# A nanobody against bacterial xylose isomerase, round by round

The nanobody covers a largely helical surface of bacterial xylose isomerase, where exposed leucine, proline and tyrosine side chains lie among lysines and acidic residues, with loops alongside.

Target sequence: MHYPPIPDPLKIAEMNAKLGKHDLSISAHGVQSFTKDHQKNKAFFEFAKKAGIRNISANPENDSFESLNRLVAEYDIRIAIHNHGPGALYDAPLDALKAVAGFDKRIGFCADLGHYIRSGVDPVEVIYQLADRLYGVHLKDFAEQKKKTEGVIIGRGHLDVEGVFKALKKIGFPADGALSLEYEENPKDPMEDIRTCLNVAAEAAQRAARS

Starting nanobody: EVQLVESGGGLVQPGGSLRLSCAASGFDFDILNMYWVRQAPGKGLEWVATILAKGGPADYVDSVKGRFTISRDNAKKSLYLQMNSLRAEDTAVYYCARYDRYSSGSPGYGLEGLYRGQGTLVTVSS

Predicted structure:
Amino acid sequence: MHYPPIPDPLKIAEMNAKLGKHDLSISAHGVQSFTKDHQKNKAFFEFAKKAGIRNISANPENDSFESLNRLVAEYDIRIAIHNHGPGALYDAPLDALKAVAGFDKRIGFCADLGHYIRSGVDPVEVIYQLADRLYGVHLKDFAEQKKKTEGVIIGRGHLDVEGVFKALKKIGFPADGALSLEYEENPKDPMEDIRTCLNVAAEAAQRAARS
Amino acid sequence: EVQLVESGGGLVQPGGSLRLSCAASGFDFDILNMYWVRQAPGKGLEWVATILAKGGPADYVDSVKGRFTISRDNAKKSLYLQMNSLRAEDTAVYYCARYDRYSSGSPGYGLEGLYRGQGTLVTVSS
């Protein structure tokens, strides 16, 4: 379920200023697929460069990594492999790091923190474990630490939002890294909930910056 | 004042066991992935084992799987390597190591960016 983008660019700018070096955005784009077709991959990197995209959310095919390895270096753009749900190839941090260990450091990961909550895993621990190649984070919270559970406003469930921002600061998460809110509840009128989530994130980031 | 101090090396017969220890200080140990690497006489550095931050899972180079166990005690800021069924080819200086997250990175799992201690010598000989 996709939510509309925030309609007021001025409020996005105010939120970015409150977050300091860690801009929060609402992502509406899907995950880019990459194959072994170097020319097709290169065309997307050319588009990304012109669009000012620093981190490409991706679900690459296994045989794409030689092409991506060249392109991340050529364009100075990161890949943030987006891993969804239990059983995905890049689900466990150790498996994820092993899969890319021989490639350019710009090939890395986006951590979906809601996934780890639903799997009973501490999202803050995952941030530390992926730190060497972490380029994206999706903020999402749930009422319970199990597979079937309700999404909630971040900070009202099991996500330690301030702990997340402290961890990102401690690991040196890139200033131009991808930090996004994922909110899939209240589909008829989600915007007030989204604004509440953004305020929670901004306040948590401010407290983490002061610590 | 980052320090990594390895100990527990020595002379052991093939098939024997040793437990290496590493005392860490001067940094926030529990938030870093930690590594054992080794250097056999006349050879370069070889990765041996990894244990993820916060006591996460571990992995090993194929030649030591089933024989070596990496572990950490975050409260004591210590890293360990239990080495069983030792073989002559395990003879090396063993180093406790971490990456420096603030230096320019090498691609992949490069050994050039590792911060390591002075090492402890393991000799496996009849």

Numbering is sequential along each chain and follows no antibody scheme. At the start, the binder's CDR1 meets target Y128, Q129 and K170, CDR2 spans target P93, L94, K98, E125, Y128 and Q129, and CDR3 reaches target I171.

Every structure and every effect on binding here is computed, and none is measured. Each round mutates the reference, meaning the best binder so far, and is compared with it. Target residues are always labelled as such; all others belong to the binder.

## Round 1: I31->V + A53->F + D100->R + G108->S

I31 rests on target Y128 and K170, and A53 on target Y128 and Q129. D100 has no stable partner, and G108 grazes target F103 to K105. The set is predicted to be strongly deleterious. No reliable pose emerges, and the loss cannot be traced to one mutation.

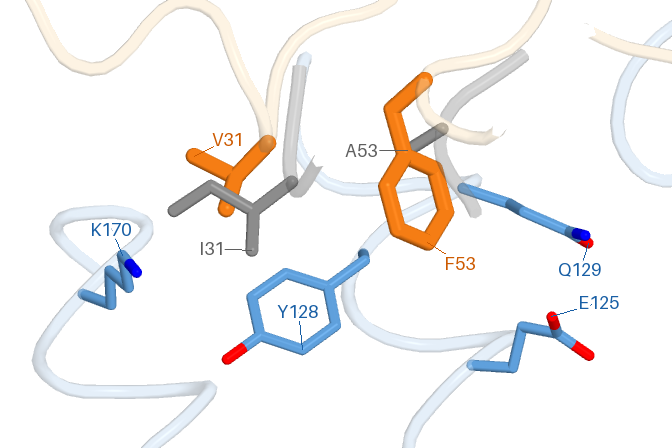
A53->F and I31->V near target E125, Y128, Q129 and K170, with old side chains gray, new ones orange and target residues blue. Here and below, any dashes link polar atoms that lie close in one sampled model; the discussion ignores those that don't recur across predictions.

## Round 2: Y99->E

Y99 in CDR3 only brushes target D132. Predicted affinity increases greatly, and this variant becomes the reference. E99 puts a like charge near target D132, which would normally repel, while R101 gains packing against target A131. Removing the ring may let CDR3 settle, but the contacts do not fully explain the gain.

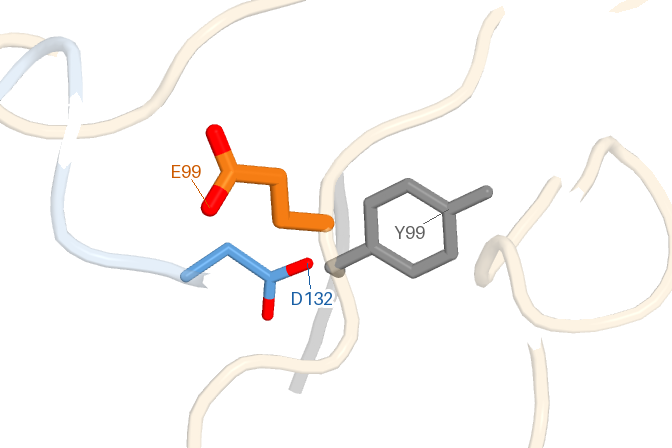
Y99->E beside target D132.

## Round 3: A53->W + K54->R + E99->Y + Y109->R

In CDR2, A53 contacts target Y128 and Q129, and K54 target E125 and Y128. In CDR3, E99 neighbors target D132, and Y109 lies on target G102 to D104. These mutations are expected to hurt badly. The binder cannot be placed with confidence, leaving the cause unresolved.

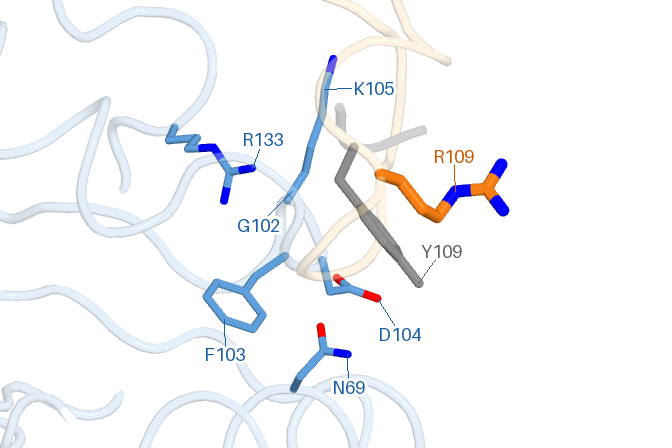
Y109->R near target G102 to K105, with the variant laid onto the earlier pose.

## Round 4: A53->S

A53 sits against target Y128 and Q129, and its backbone hydrogen-bonds to the latter. Serine is computed to be highly unfavorable, and yields no dependable pose. Since one added hydroxyl is enough, the site probably has little tolerance for extra bulk or polarity.

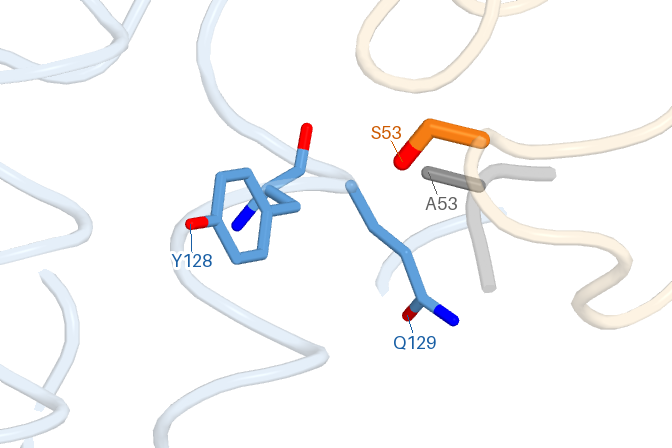
A53->S beside target Y128 and Q129.

## Round 5: L32->R + P107->W + G108->S + Y109->G

L32 in CDR1 and P107 in CDR3 lack stable contacts, G108 grazes target K105, and Y109 covers target G102 to D104. The combination is predicted to be beneficial, and all four mutations enter the reference.

R32 forms a salt bridge with target D132. W107 lies against target K105 and R106, with a backbone-to-backbone hydrogen bond to the lysine. S108 and G109 touch only lightly. Charge pairing and an indole against long basic side chains could both contribute, but this round cannot separate them.

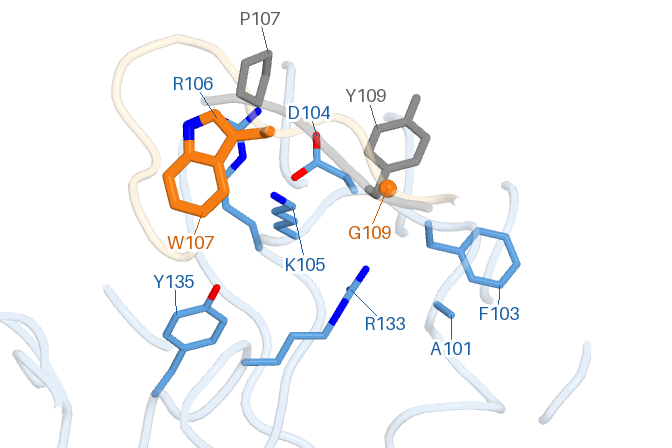
Y109->G and P107->W near target F103, D104, K105 and R106.

## Round 6: I31->Q

I31 in CDR1 leans on target Y128 and K170. With glutamine, predicted affinity decreases sharply. Q31 keeps both neighbors, and E99 gains a salt bridge to target R133, so lost contacts are not the explanation. An aromatic ring and a lysine's hydrocarbon stem likely suit isoleucine better than a polar amide.

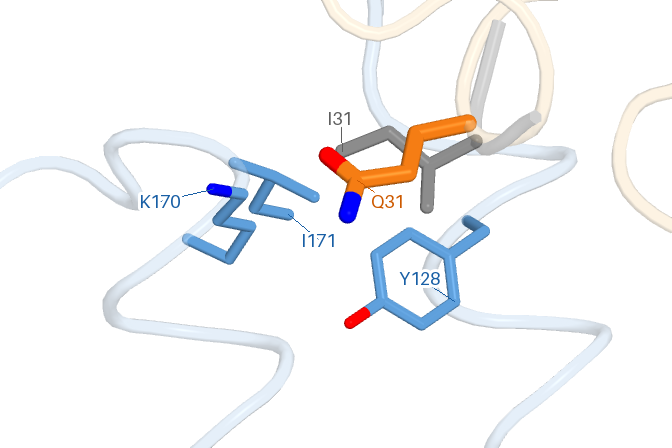
I31->Q among target Y128, K170 and I171.

## Round 7: I31->V + A53->F + D59->Y + E99->P

I31 and A53 both touch target Y128. D59 contacts target L94 and pairs with target K98, while E99 abuts target D132. The outcome is computed to be very unfavorable, with no trustworthy pose. Crowding at 53, a missing charge at 59 or a constrained backbone at 99 could each play a part.

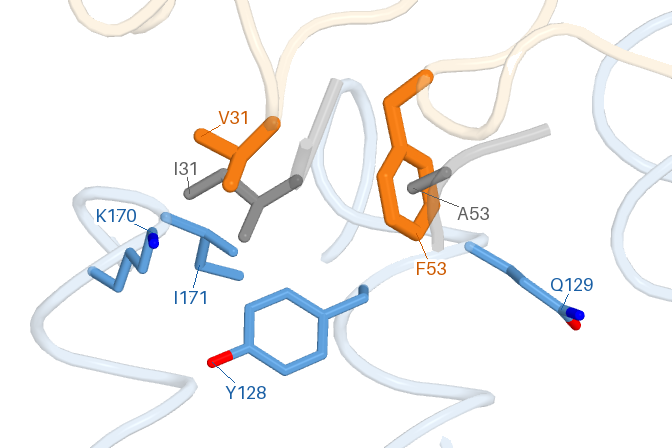
I31->V and A53->F near target Y128, Q129, K170 and I171.

## Round 8: G110->L

The backbone of G110 in CDR3 hydrogen-bonds to that of target A101. Leucine is expected to hurt. The bond survives, so the contacts offer no explanation; the loop may rely on glycine's flexibility or small size.

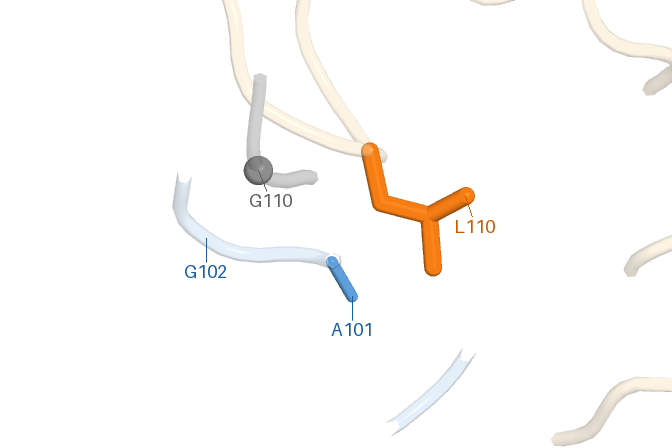
G110->L beside target A101 and G102.

## Round 9: I31->V + A53->N + E99->Y + W107->G

I31 touches target Y128 and K170, A53 target Y128 and Q129, E99 target D132, and W107 target K105 and R106. Predicted affinity decreases steeply.

V31 retains only target Y128, N53 trades its contacts for a hydrogen bond to target E125, Y99 rests on target D132, and G107 disengages. L52 and K54 also lose some packing. New polar links, from Y35 to target D132 and K54 to target E125, apparently cannot offset these scattered losses.

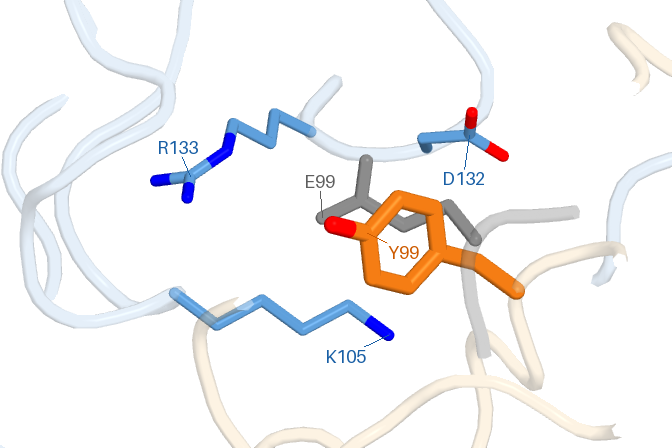
E99->Y near target K105, D132 and R133.

## Round 10: T50->Y

T50 in CDR2 contacts target L94. The mutation is predicted to be severely deleterious. Y50 reaches target L97 as well, and Y102 gains target G172 and F173, but W107 and G110 lose their backbone bonds and W107 leaves target R106. The larger ring may lever this stretch of CDR3 away.

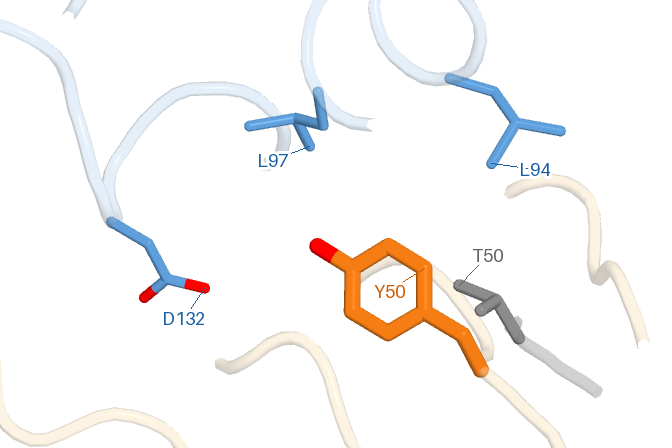
T50->Y near target L94, L97 and D132.

## Round 11: G110->Y

G110 makes its main-chain hydrogen bond with target A101. Tyrosine is computed to be unfavorable. Y110 finds no lasting partner, and W107 loses its backbone bond and its contact with target R106, although Y102 gains target G172. As with leucine, a bulky side chain probably disturbs a loop shape that glycine allows.

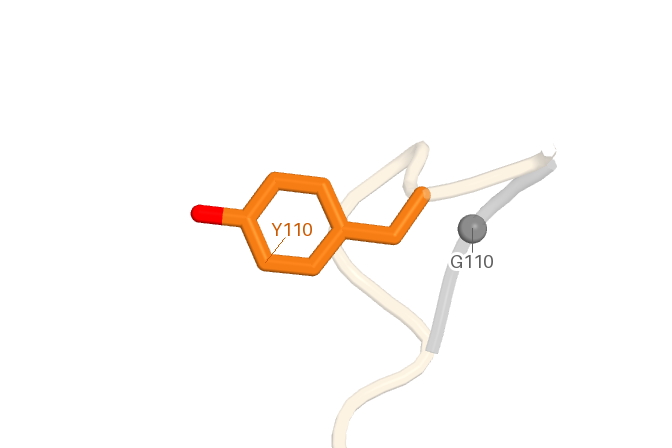
G110->Y with the old binder laid onto the new pose and no target residue close enough to draw.

## Round 12: W107->G

W107 lies along target K105 and R106 and bonds to the lysine's backbone. Predicted affinity decreases. G107 merely skims that loop, and G110 loses its bond to target A101. This isolates a contribution from tryptophan, whose packing likely holds the two backbones together.

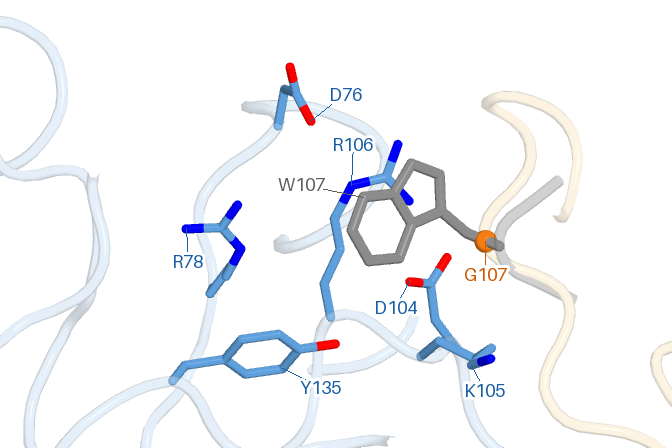
W107->G near target D104, K105, R106 and Y135.

## Round 13: Y35->G

Y35 in CDR1 makes only glancing contact with target D132. Removing its side chain is expected to hurt considerably. G35 has no stable contact and the pose shifts: R32 loses its salt bridge, and W107 releases target K105, which now bonds to the backbone of binder G105. Y35 probably supports the binding loops from within.

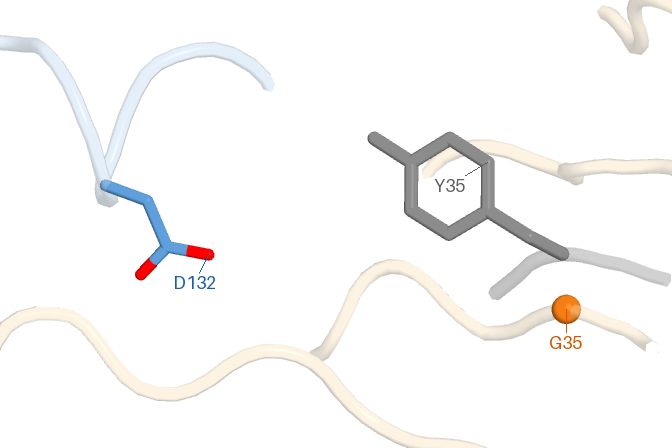
Y35->G beside target D132.

## Round 14: I31->W + K54->I + P57->M + G110->Y

I31 meets target Y128 and K170, K54 touches target Y128, P57 brushes target L94 and Q129, and G110 bonds to target A101. Together the mutations are predicted to be highly deleterious. No convincing pose remains. G110->Y is already unfavorable alone, and the share of the others is unknown.

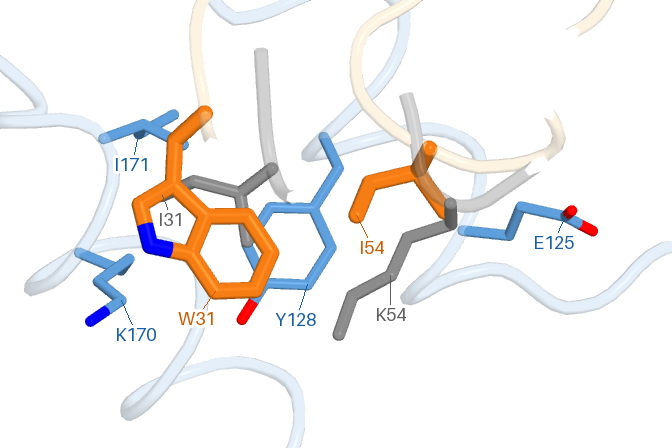
I31->W and K54->I near target E125, Y128, K170 and I171.

## Round 15: L52->I + E99->F + D100->R + W107->G

L52 in CDR2 nestles among target P93, L94 and Q129. E99 adjoins target D132, while D100 and W107 both hydrogen-bond to target K105 through their backbones. A large decrease in predicted affinity follows. The pose is too uncertain to read, and only W107->G has been shown to carry a cost alone.

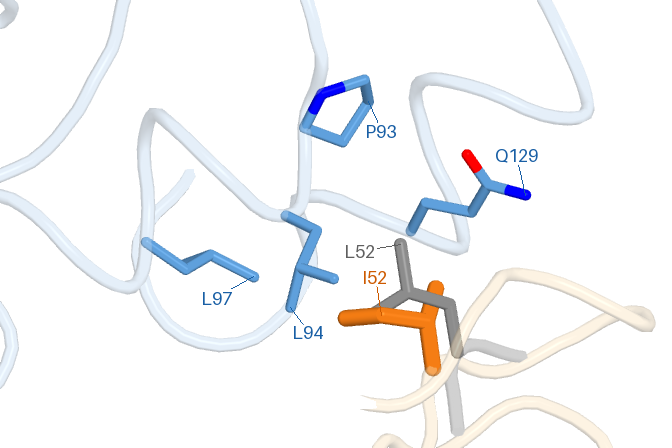
L52->I among target P93, L94, L97 and Q129.

## Round 16: R101->W

R101 in CDR3 touches target A131 and I171, hydrogen-bonds to the alanine's backbone and forms a salt bridge with target D132. Tryptophan is expected to help, and joins the reference.

W101 fits against target A131, D132 and I171. Y102 gains packing on target D132 and I171, plus a backbone hydrogen bond to the aspartate. Broad aromatic contact seems to outweigh the losses, which include the salt bridges of R101 and R32, the backbone bond of G110 and the contact of A53 with target Y128.

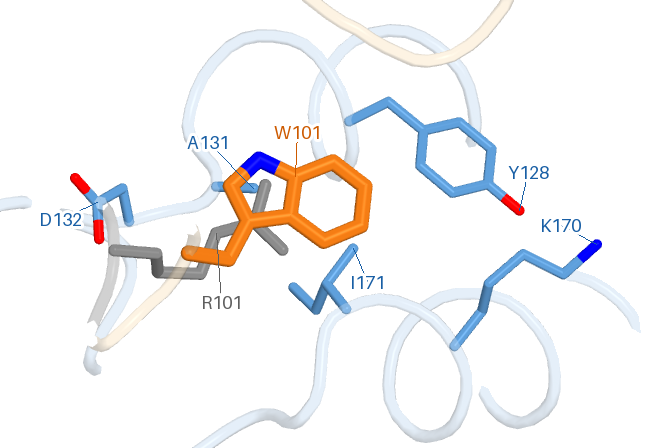
R101->W near target A131, D132 and I171.

## Round 17: D59->Y + E99->Y + W101->R + W107->P

D59 pairs with target K98, E99 is near target D132, W101 covers target A131, D132 and I171, and W107 holds target K105 and R106. This set is computed to be strongly unfavorable.

Y59 keeps its packing without the salt bridge, Y99 touches target D132, R101 misses target I171, and P107 makes only faint contact. D28 also loses its salt bridge to target K170, and Y102 lets go of target D132. Reversing three retained mutations at once plausibly loosens CDR3.

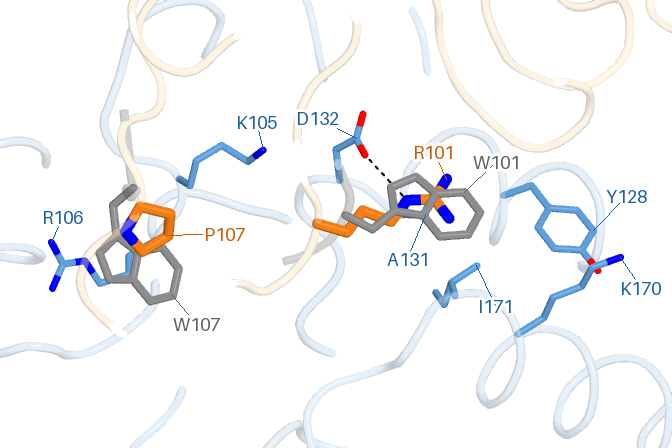
W101->R and W107->P near target K105, R106, A131, D132 and I171.

## Round 18: N33->S + W101->R + W107->P + G109->R

N33 in CDR1 hydrogen-bonds to the backbone of target Q129. W101 sits on target A131, D132 and I171, W107 on target K105 and R106, and G109 skims the loop around target G102. The mutations are expected to hurt substantially.

In a shifted pose, S33 and R109 scarcely reach the target, R101 bonds to the backbone of target A131, and P107 moves to target A73. R32 regains its salt bridge, but A53 and Y102 lose backbone hydrogen bonds. Giving up several anchors together probably lets the binder slide.

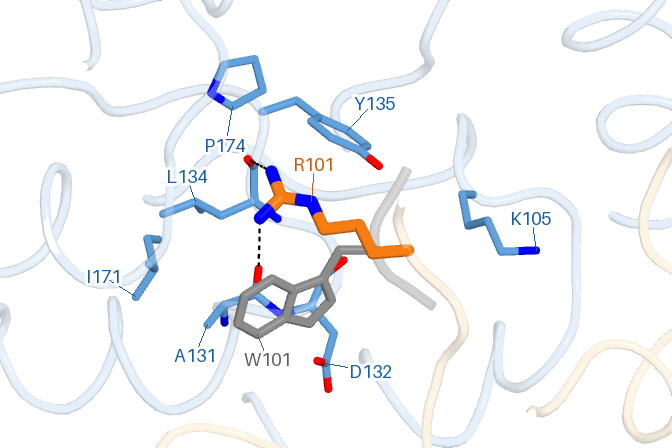
W101->R near target A131, D132 and P174, with the old binder laid onto the new pose.

## The final design

The best design is the round 16 variant, carrying L32->R + Y99->E + R101->W + P107->W + G108->S + Y109->G. Its predicted affinity is far above that of the start, and its modelled interface is confident.

Final sequence: EVQLVESGGGLVQPGGSLRLSCAASGFDFDIRNMYWVRQAPGKGLEWVATILAKGGPADYVDSVKGRFTISRDNAKKSLYLQMNSLRAEDTAVYYCAREDWYSSGSWSGGLEGLYRGQGTLVTVSS

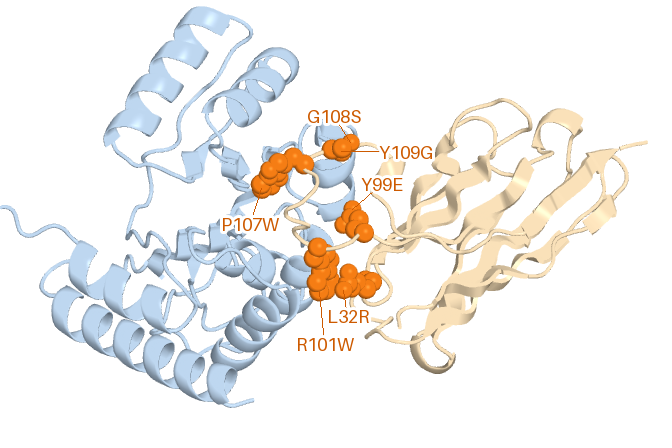
The final complex, with the target pale blue, the binder pale orange and side chains that differ from the start as orange spheres.

## What this target wants from a binder

On the helices, the predictions favor a close, nonpolar fit: isoleucine at 31 against target Y128 and K170, and a small alanine at 53, whose backbone bonds to target Q129. L52 and P57 cover target L94, N33 bonds to the backbone of target Q129, and acidic D28 and D59 pair with target K170 and K98. None of these five is tested alone.

On the loops, they favor aromatic side chains in CDR3. W101 and Y102 cover the patch around target D132 and I171, and W107 lies along target K105 and R106. Residues with little contact matter too: tyrosine is preferred to glycine at 35, glutamate to tyrosine at 99, and glycine to leucine or tyrosine at 110.

The predictions argue against a polar amide at 31, enlarging 53, adding bulk at 50 or 110, and stripping the rings from 35 or 107. An extra salt bridge or packing contact does not ensure higher predicted affinity, particularly when the existing CDR3 contacts give way.